The target is a TIGR03086 family protein from Microlunatus, and the binder is an antibody Fv.

Target sequence: MSSSHPDAVGGVCDAVAAVLLDPPPQALDSPTPCSGFDLRALVEHFVGTSGALARLGLDRPLDPDDPWGGGAGSAEGDWAALLRGNLADLARGWGRPEAWSGEAQVGGSRLPRAMLGEMALVEVAAHGWDVARALGRTLELPPPAAERVEQAVAATAVLGRQMGAYGPEMEVPADAPALDRALAQAGRDPRWSPAG

Starting design: VH: EVQLVESGGGLVQPGGSLRLSCAASGFDILFSIIHWVRQSPGKGLEWVARIDVLMGAMRYADSVKGRFTISADTSKNTAYLQMNSLRAEDTAIYYCSRDAEILGNIRYYWGQGTLVTVSS VL: DIQMTQSPILLSASVGDRVTITCRASQDVLYGVAWYQQRTNGSPRLLIYSAKLRASGVPSRFSGSRSGTDFTLTISSLQPEDIADYYCQQRYTPPYTFGAGTKVEIK

The site spans the loop around Phe37, an acidic stretch from Leu62 to Trp68, strand residues Val106 and Leu111, and helices bearing His45, Met119 and Met163. Target residues have no prefix, while H: and L: mark the binder's heavy and light chains, each numbered sequentially. All structures and outcomes here are computed, and none is a laboratory measurement. Each design is built on and compared with the best so far, called the baseline.

## Design 1

The replacements are H:leucine 30 to phenylalanine, H:leucine 54 to valine and L:lysine 52 to aspartate. H:Leu30 grazes Ser109, H:Leu54 rests on Val106 and Leu111 with a backbone hydrogen bond to Ser109, and L:Lys52 forms salt bridges with Asp29 and Asp38. In brief, the prediction is far worse. No reliable pose emerges. Aspartate may repel the lysine's former partners, but its effect is not isolated.

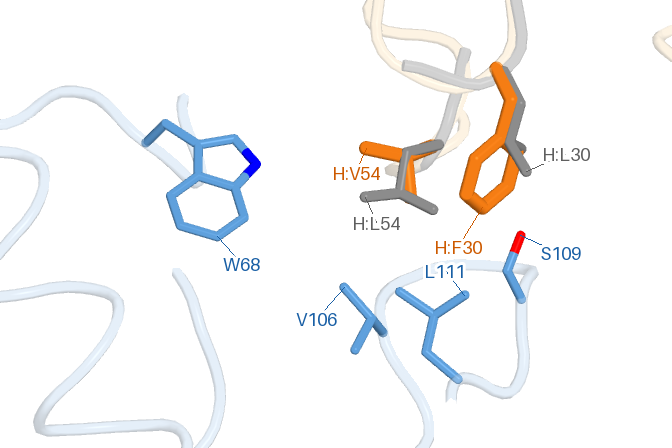
H:Leu30 to phenylalanine and H:Leu54 to valine, overlaid on the baseline pose, with old side chains gray, new ones orange, and target Trp68, Val106, Ser109 and Leu111 blue. The close-ups each come from a single predicted structure, whose polar contacts are dashed; the description keeps to bonds found in a majority of the models.

## Design 2

This design combines H:arginine 50 to glutamate with H:leucine 103 to phenylalanine. The arginine brushes Asp65, and the leucine lies against Tyr166 and Arg188. The result is a large loss of predicted affinity. The binder cannot be placed with confidence. Negative charge near Asp65 is a plausible cause, although either replacement could be responsible.

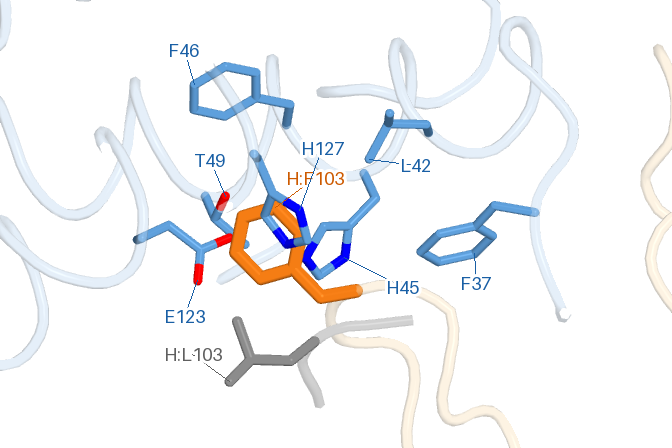
H:Leu103 to phenylalanine, overlaid on the baseline pose near Phe37, His45, Glu123 and His127.

## Design 3

Here H:isoleucine 102 to leucine accompanies H:leucine 103 to tryptophan and L:lysine 52 to threonine. H:Ile102 contacts Ala165, H:Leu103 meets Tyr166 and Arg188, and L:Lys52 pairs with Asp29 and Asp38. Taken together, they badly hurt predicted binding. The pose becomes uncertain, perhaps through tryptophan's bulk or removal of the lysine's charge.

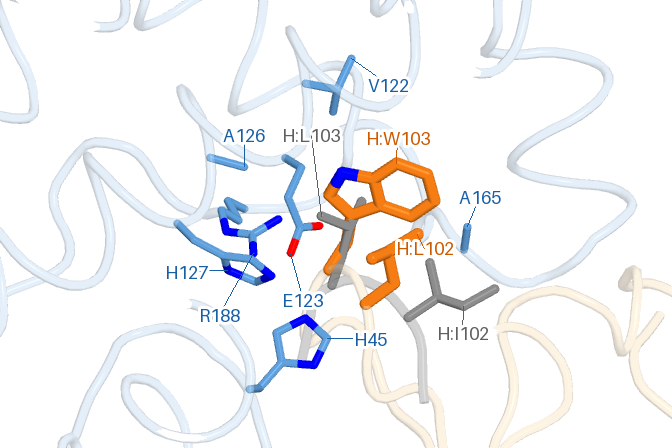
H:Ile102 to leucine and H:Leu103 to tryptophan, with His45, Glu123, Ala165 and Arg188.

## Design 4

The replacement L:leucine 30 to isoleucine alters a residue in faint contact with Gly73 and Glu76. The modelled interaction suffers greatly. No dependable pose remains, which such marginal contacts do not explain.

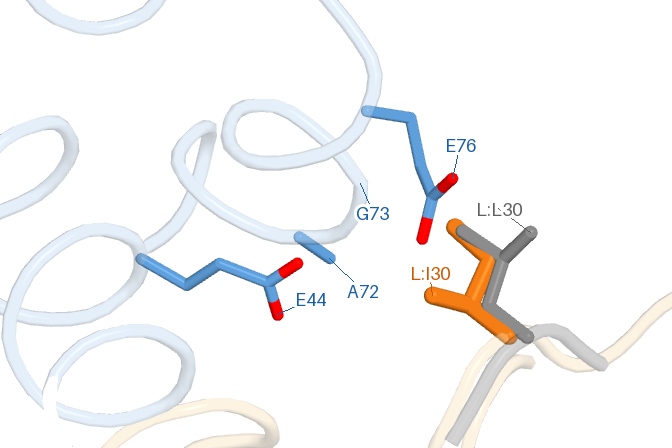
L:Leu30 to isoleucine, overlaid on the baseline pose near Ala72, Gly73 and Glu76.

## Design 5

Changing H:alanine 57 to leucine enlarges a side chain that just reaches Pro64. The computed verdict is much worse. The complex has no trustworthy arrangement, possibly because leucine lacks room beside the target loop.

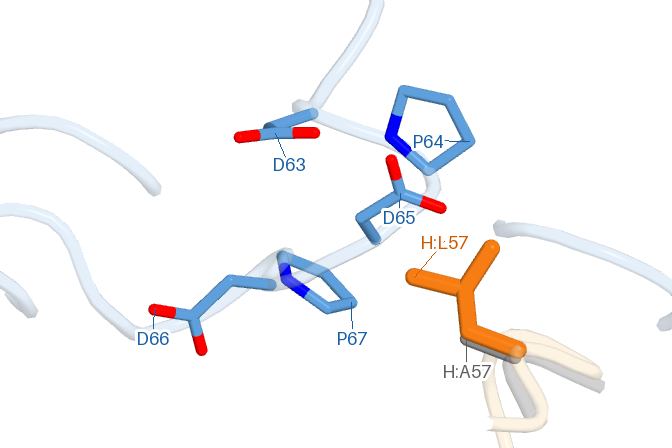
H:Ala57 to leucine, overlaid on the baseline pose beside Asp63 through Pro67.

## Design 6

The replacement H:methionine 55 to leucine affects a residue nestled among Leu62, Pro67, Val106 and Gly107. Predicted affinity falls sharply. No clear pose is found. Since both residues are hydrophobic, methionine's flexible, unbranched shape may be what suits this patch.

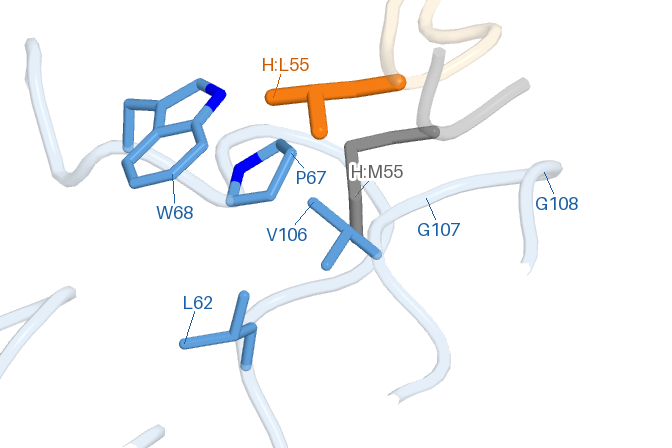
H:Met55 to leucine, with Leu62, Pro67, Val106 and Gly107.

## Design 7

Changing L:tyrosine 92 to serine shrinks a residue that only skims Ala72. This hurts predicted binding severely. The binder's placement becomes unreliable, for reasons that the light contact does not reveal.

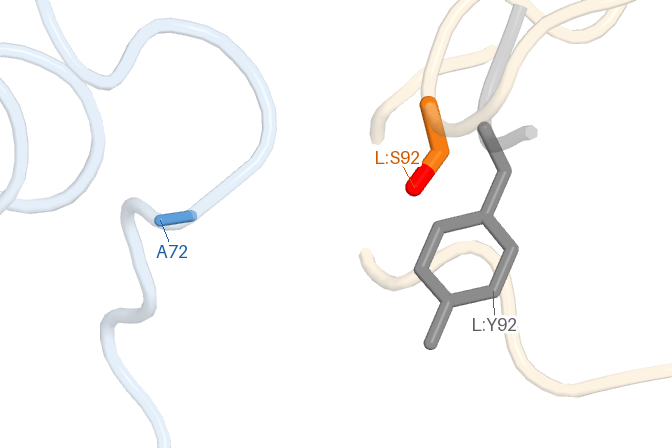
L:Tyr92 to serine, with Ala72.

## Design 8

The replacement H:methionine 55 to threonine revisits the contact with Leu62, Pro67, Val106 and Gly107. The computed interaction suffers heavily, and the starting design remains the baseline. Again there is no credible pose. Threonine, like leucine, is branched and shorter than methionine, which supports a need for reach and flexibility.

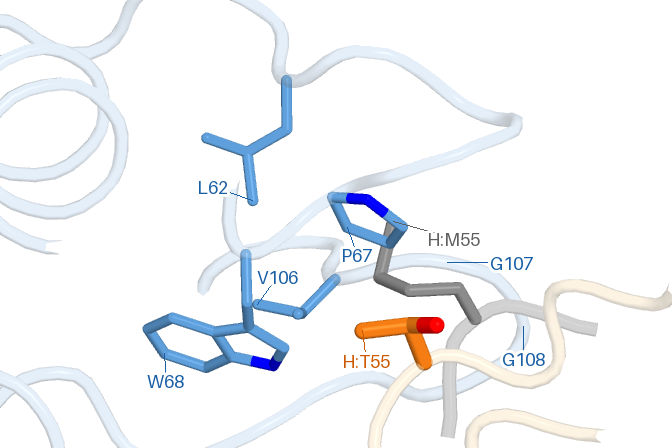
H:Met55 to threonine, with Leu62, Pro67, Val106 and Gly107.

## Design 9

Changing H:glutamate 101 to lysine reverses the charge of a residue lying against Phe37. In a word, the prediction is better, and this becomes the baseline. Lysine merely grazes His45, so direct contacts do not explain the gain. A positive charge may better suit a site rich in acidic residues.

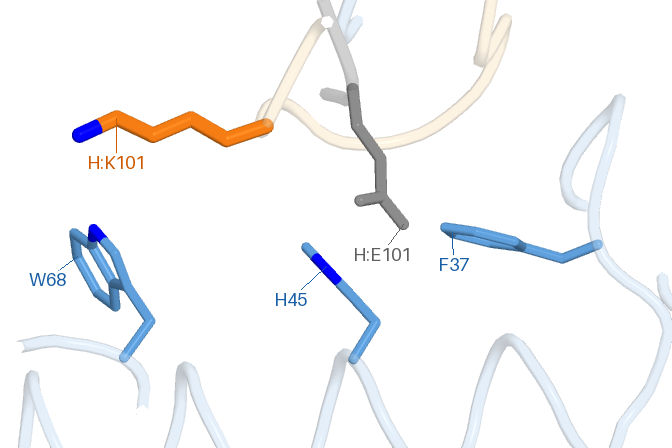
H:Glu101 to lysine, with Phe37, His45 and Trp68.

## Design 10

This design pairs H:leucine 103 to phenylalanine with H:asparagine 105 to proline. The leucine now contacts Glu123 and Ala165, while the asparagine brushes Ser35 and Gly164. The pair yields a large gain in predicted affinity, and both are kept.

H:Phe103 settles among the target's Leu53, Trp68, Met119, Glu123 and Met163, and H:Pro105 meets Cys34, Gly36 and Phe37. The aromatic ring plausibly fills a mostly hydrophobic hollow while proline stiffens the loop, though neither is tested alone. The same phenylalanine appears in design 2, casting suspicion on H:Glu50 there.

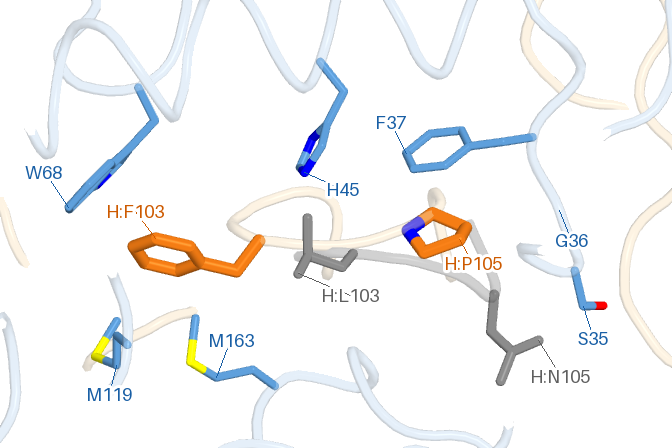
H:Leu103 to phenylalanine and H:Asn105 to proline, with Gly36, Phe37, Trp68, Met119 and Met163.

## Design 11

The replacement H:proline 105 to histidine exchanges the ring resting on Cys34, Gly36 and Phe37. It hurts predicted binding, so proline stays. Histidine contacts Cys34 and Ser35 and hydrogen-bonds to the Ser35 backbone. That bond apparently cannot make up for proline's rigidity or its fit against Gly36 and Phe37.

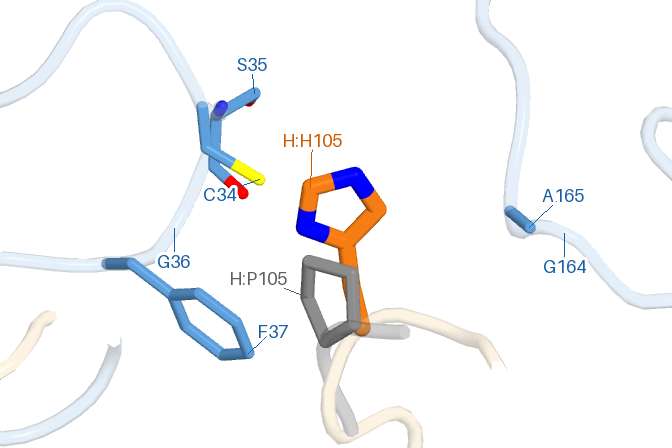
H:Pro105 to histidine, with Cys34, Ser35, Gly36 and Phe37.

## Design 12

Changing L:lysine 52 to arginine alters a residue that now pairs with Asp29, close to the like-charged Arg40. The modelled interaction is essentially unaffected, and the baseline keeps lysine. Arginine bridges to Asp38 instead and remains near Arg40, so one salt bridge seems to substitute for another.

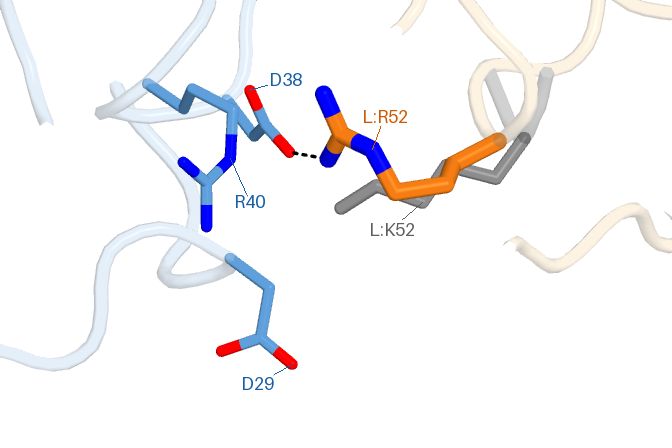
L:Lys52 to arginine, with Asp29, Asp38 and Arg40.

## Design 13

The replacement H:alanine 100 to isoleucine extends a side chain that scarcely reaches Met163. Put simply, the prediction is better, and isoleucine is carried forward. It packs against Met163, while the H:Lys101 backbone gains a hydrogen bond to His45. Added hydrophobic contact may help to seat the loop.

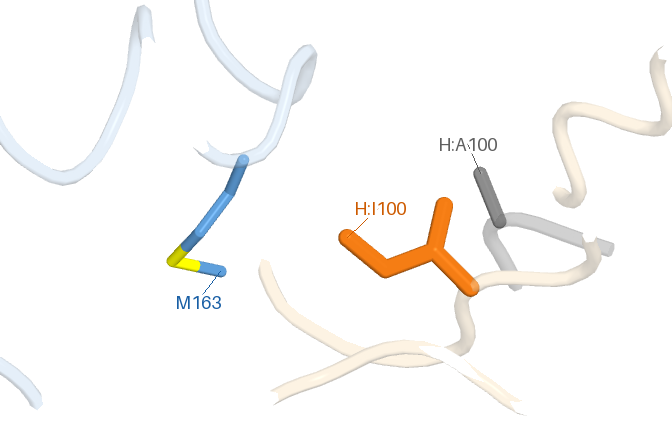
H:Ala100 to isoleucine, with Met163.

## Design 14

The replacements are H:aspartate 28 to threonine, H:aspartate 52 to alanine and L:glycine 32 to serine. H:Asp28 lies against Gln162, their backbones hydrogen-bonded, H:Asp52 rests on Pro67, and L:Gly32 has no persistent target contact. Predicted affinity rises, and all three enter the baseline.

H:Ala52 brushes Pro64 and Asp65, while neither H:Thr28 nor L:Ser32 steadily engages the target. Elsewhere, H:Arg50 gains a salt bridge with Asp65, H:Phe27 meets Gln162 and H:Ala57 meets Pro64. Packing is lost between H:Phe31 and Leu159, H:Leu54 and Leu111, and H:Ile100 and Met163. Removing negative charge near the acidic loop may outweigh these losses, but no single replacement can be credited.

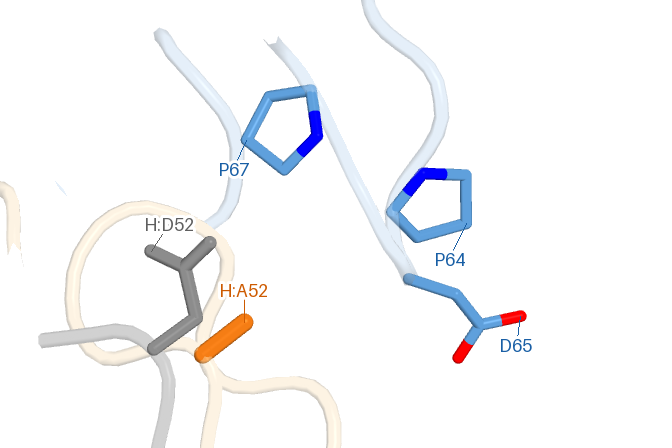
H:Asp52 to alanine, with Pro64, Asp65 and Pro67.

## Design 15

This design joins H:phenylalanine 27 to valine with H:isoleucine 33 to tyrosine. The phenylalanine contacts Gln162 and Met163, and the isoleucine skims Asp65 and Asp66. The pair helps predicted binding and is retained.

H:Val27 keeps both contacts and adds Leu159. H:Tyr33 lies along Asp66, Pro67 and Trp68, hydrogen-bonding to Asp66 and the Trp68 backbone. H:Ala57 gains contact with Asp65, as do H:Ile100 and H:Ile102 with Met163, while H:Leu54 loses its backbone bond to Ser109. Tyrosine's ring and hydroxyl seem suited to this partly polar loop, although valine may also contribute.

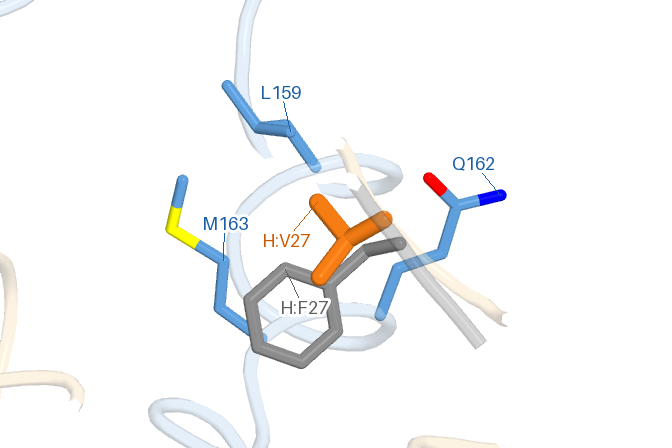
H:Phe27 to valine, with Leu159, Gln162 and Met163.

## What the target asks of a binder

Design 15 is the best overall, with a confidently modelled interface and far better predicted binding than the start.

Its sequence: VH: EVQLVESGGGLVQPGGSLRLSCAASGVTILFSYIHWVRQSPGKGLEWVARIAVLMGAMRYADSVKGRFTISADTSKNTAYLQMNSLRAEDTAIYYCSRDIKIFGPIRYYWGQGTLVTVSS VL: DIQMTQSPILLSASVGDRVTITCRASQDVLYSVAWYQQRTNGSPRLLIYSAKLRASGVPSRFSGSRSGTDFTLTISSLQPEDIADYYCQQRYTPPYTFGAGTKVEIK

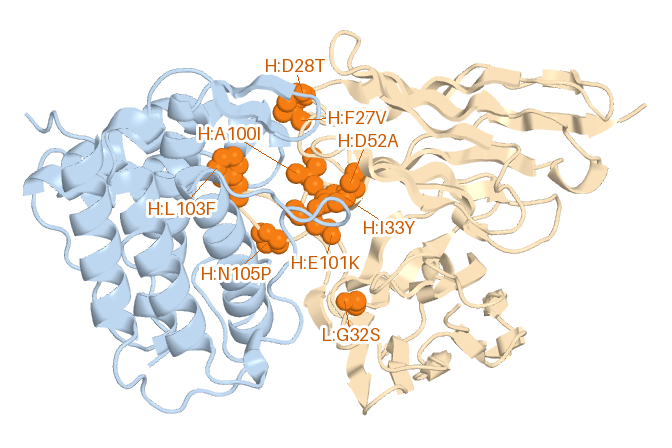
The whole final complex, with the target pale blue, the binder pale orange and side chains that differ from the start as orange spheres.

The predictions favor a hydrophobic center supplied by the heavy chain. H:Val27, H:Ile100, H:Ile102 and H:Phe103 gather around Met163, with the phenylalanine now also against Leu159 and Tyr166. H:Phe31 and H:Ile102 cover Trp68 and Met119, and compact H:Pro105 fits Gly36 and Phe37. H:Leu54 and the long, flexible H:Met55 span Pro67 and Val106.

At the acidic loop, they favor positive charges and hydrogen-bond donors: H:Arg50 and H:Arg59 pair with Asp65, while H:Lys101 and H:Tyr33 engage Asp66. On the light chain, L:Tyr31 and L:Tyr49 hydrogen-bond to Arg40 and the Gly36 backbone respectively, and lysine and arginine fare alike at L:52.

The predictions disfavor shorter, branched residues at H:55, bulk at H:57 and histidine at H:105. An acid at H:50 and loss of the positive charge at L:52 are also suspect, though tested only in combination. Light contact does not imply freedom to vary, since single replacements of L:Leu30 and L:Tyr92 each bring a large predicted loss.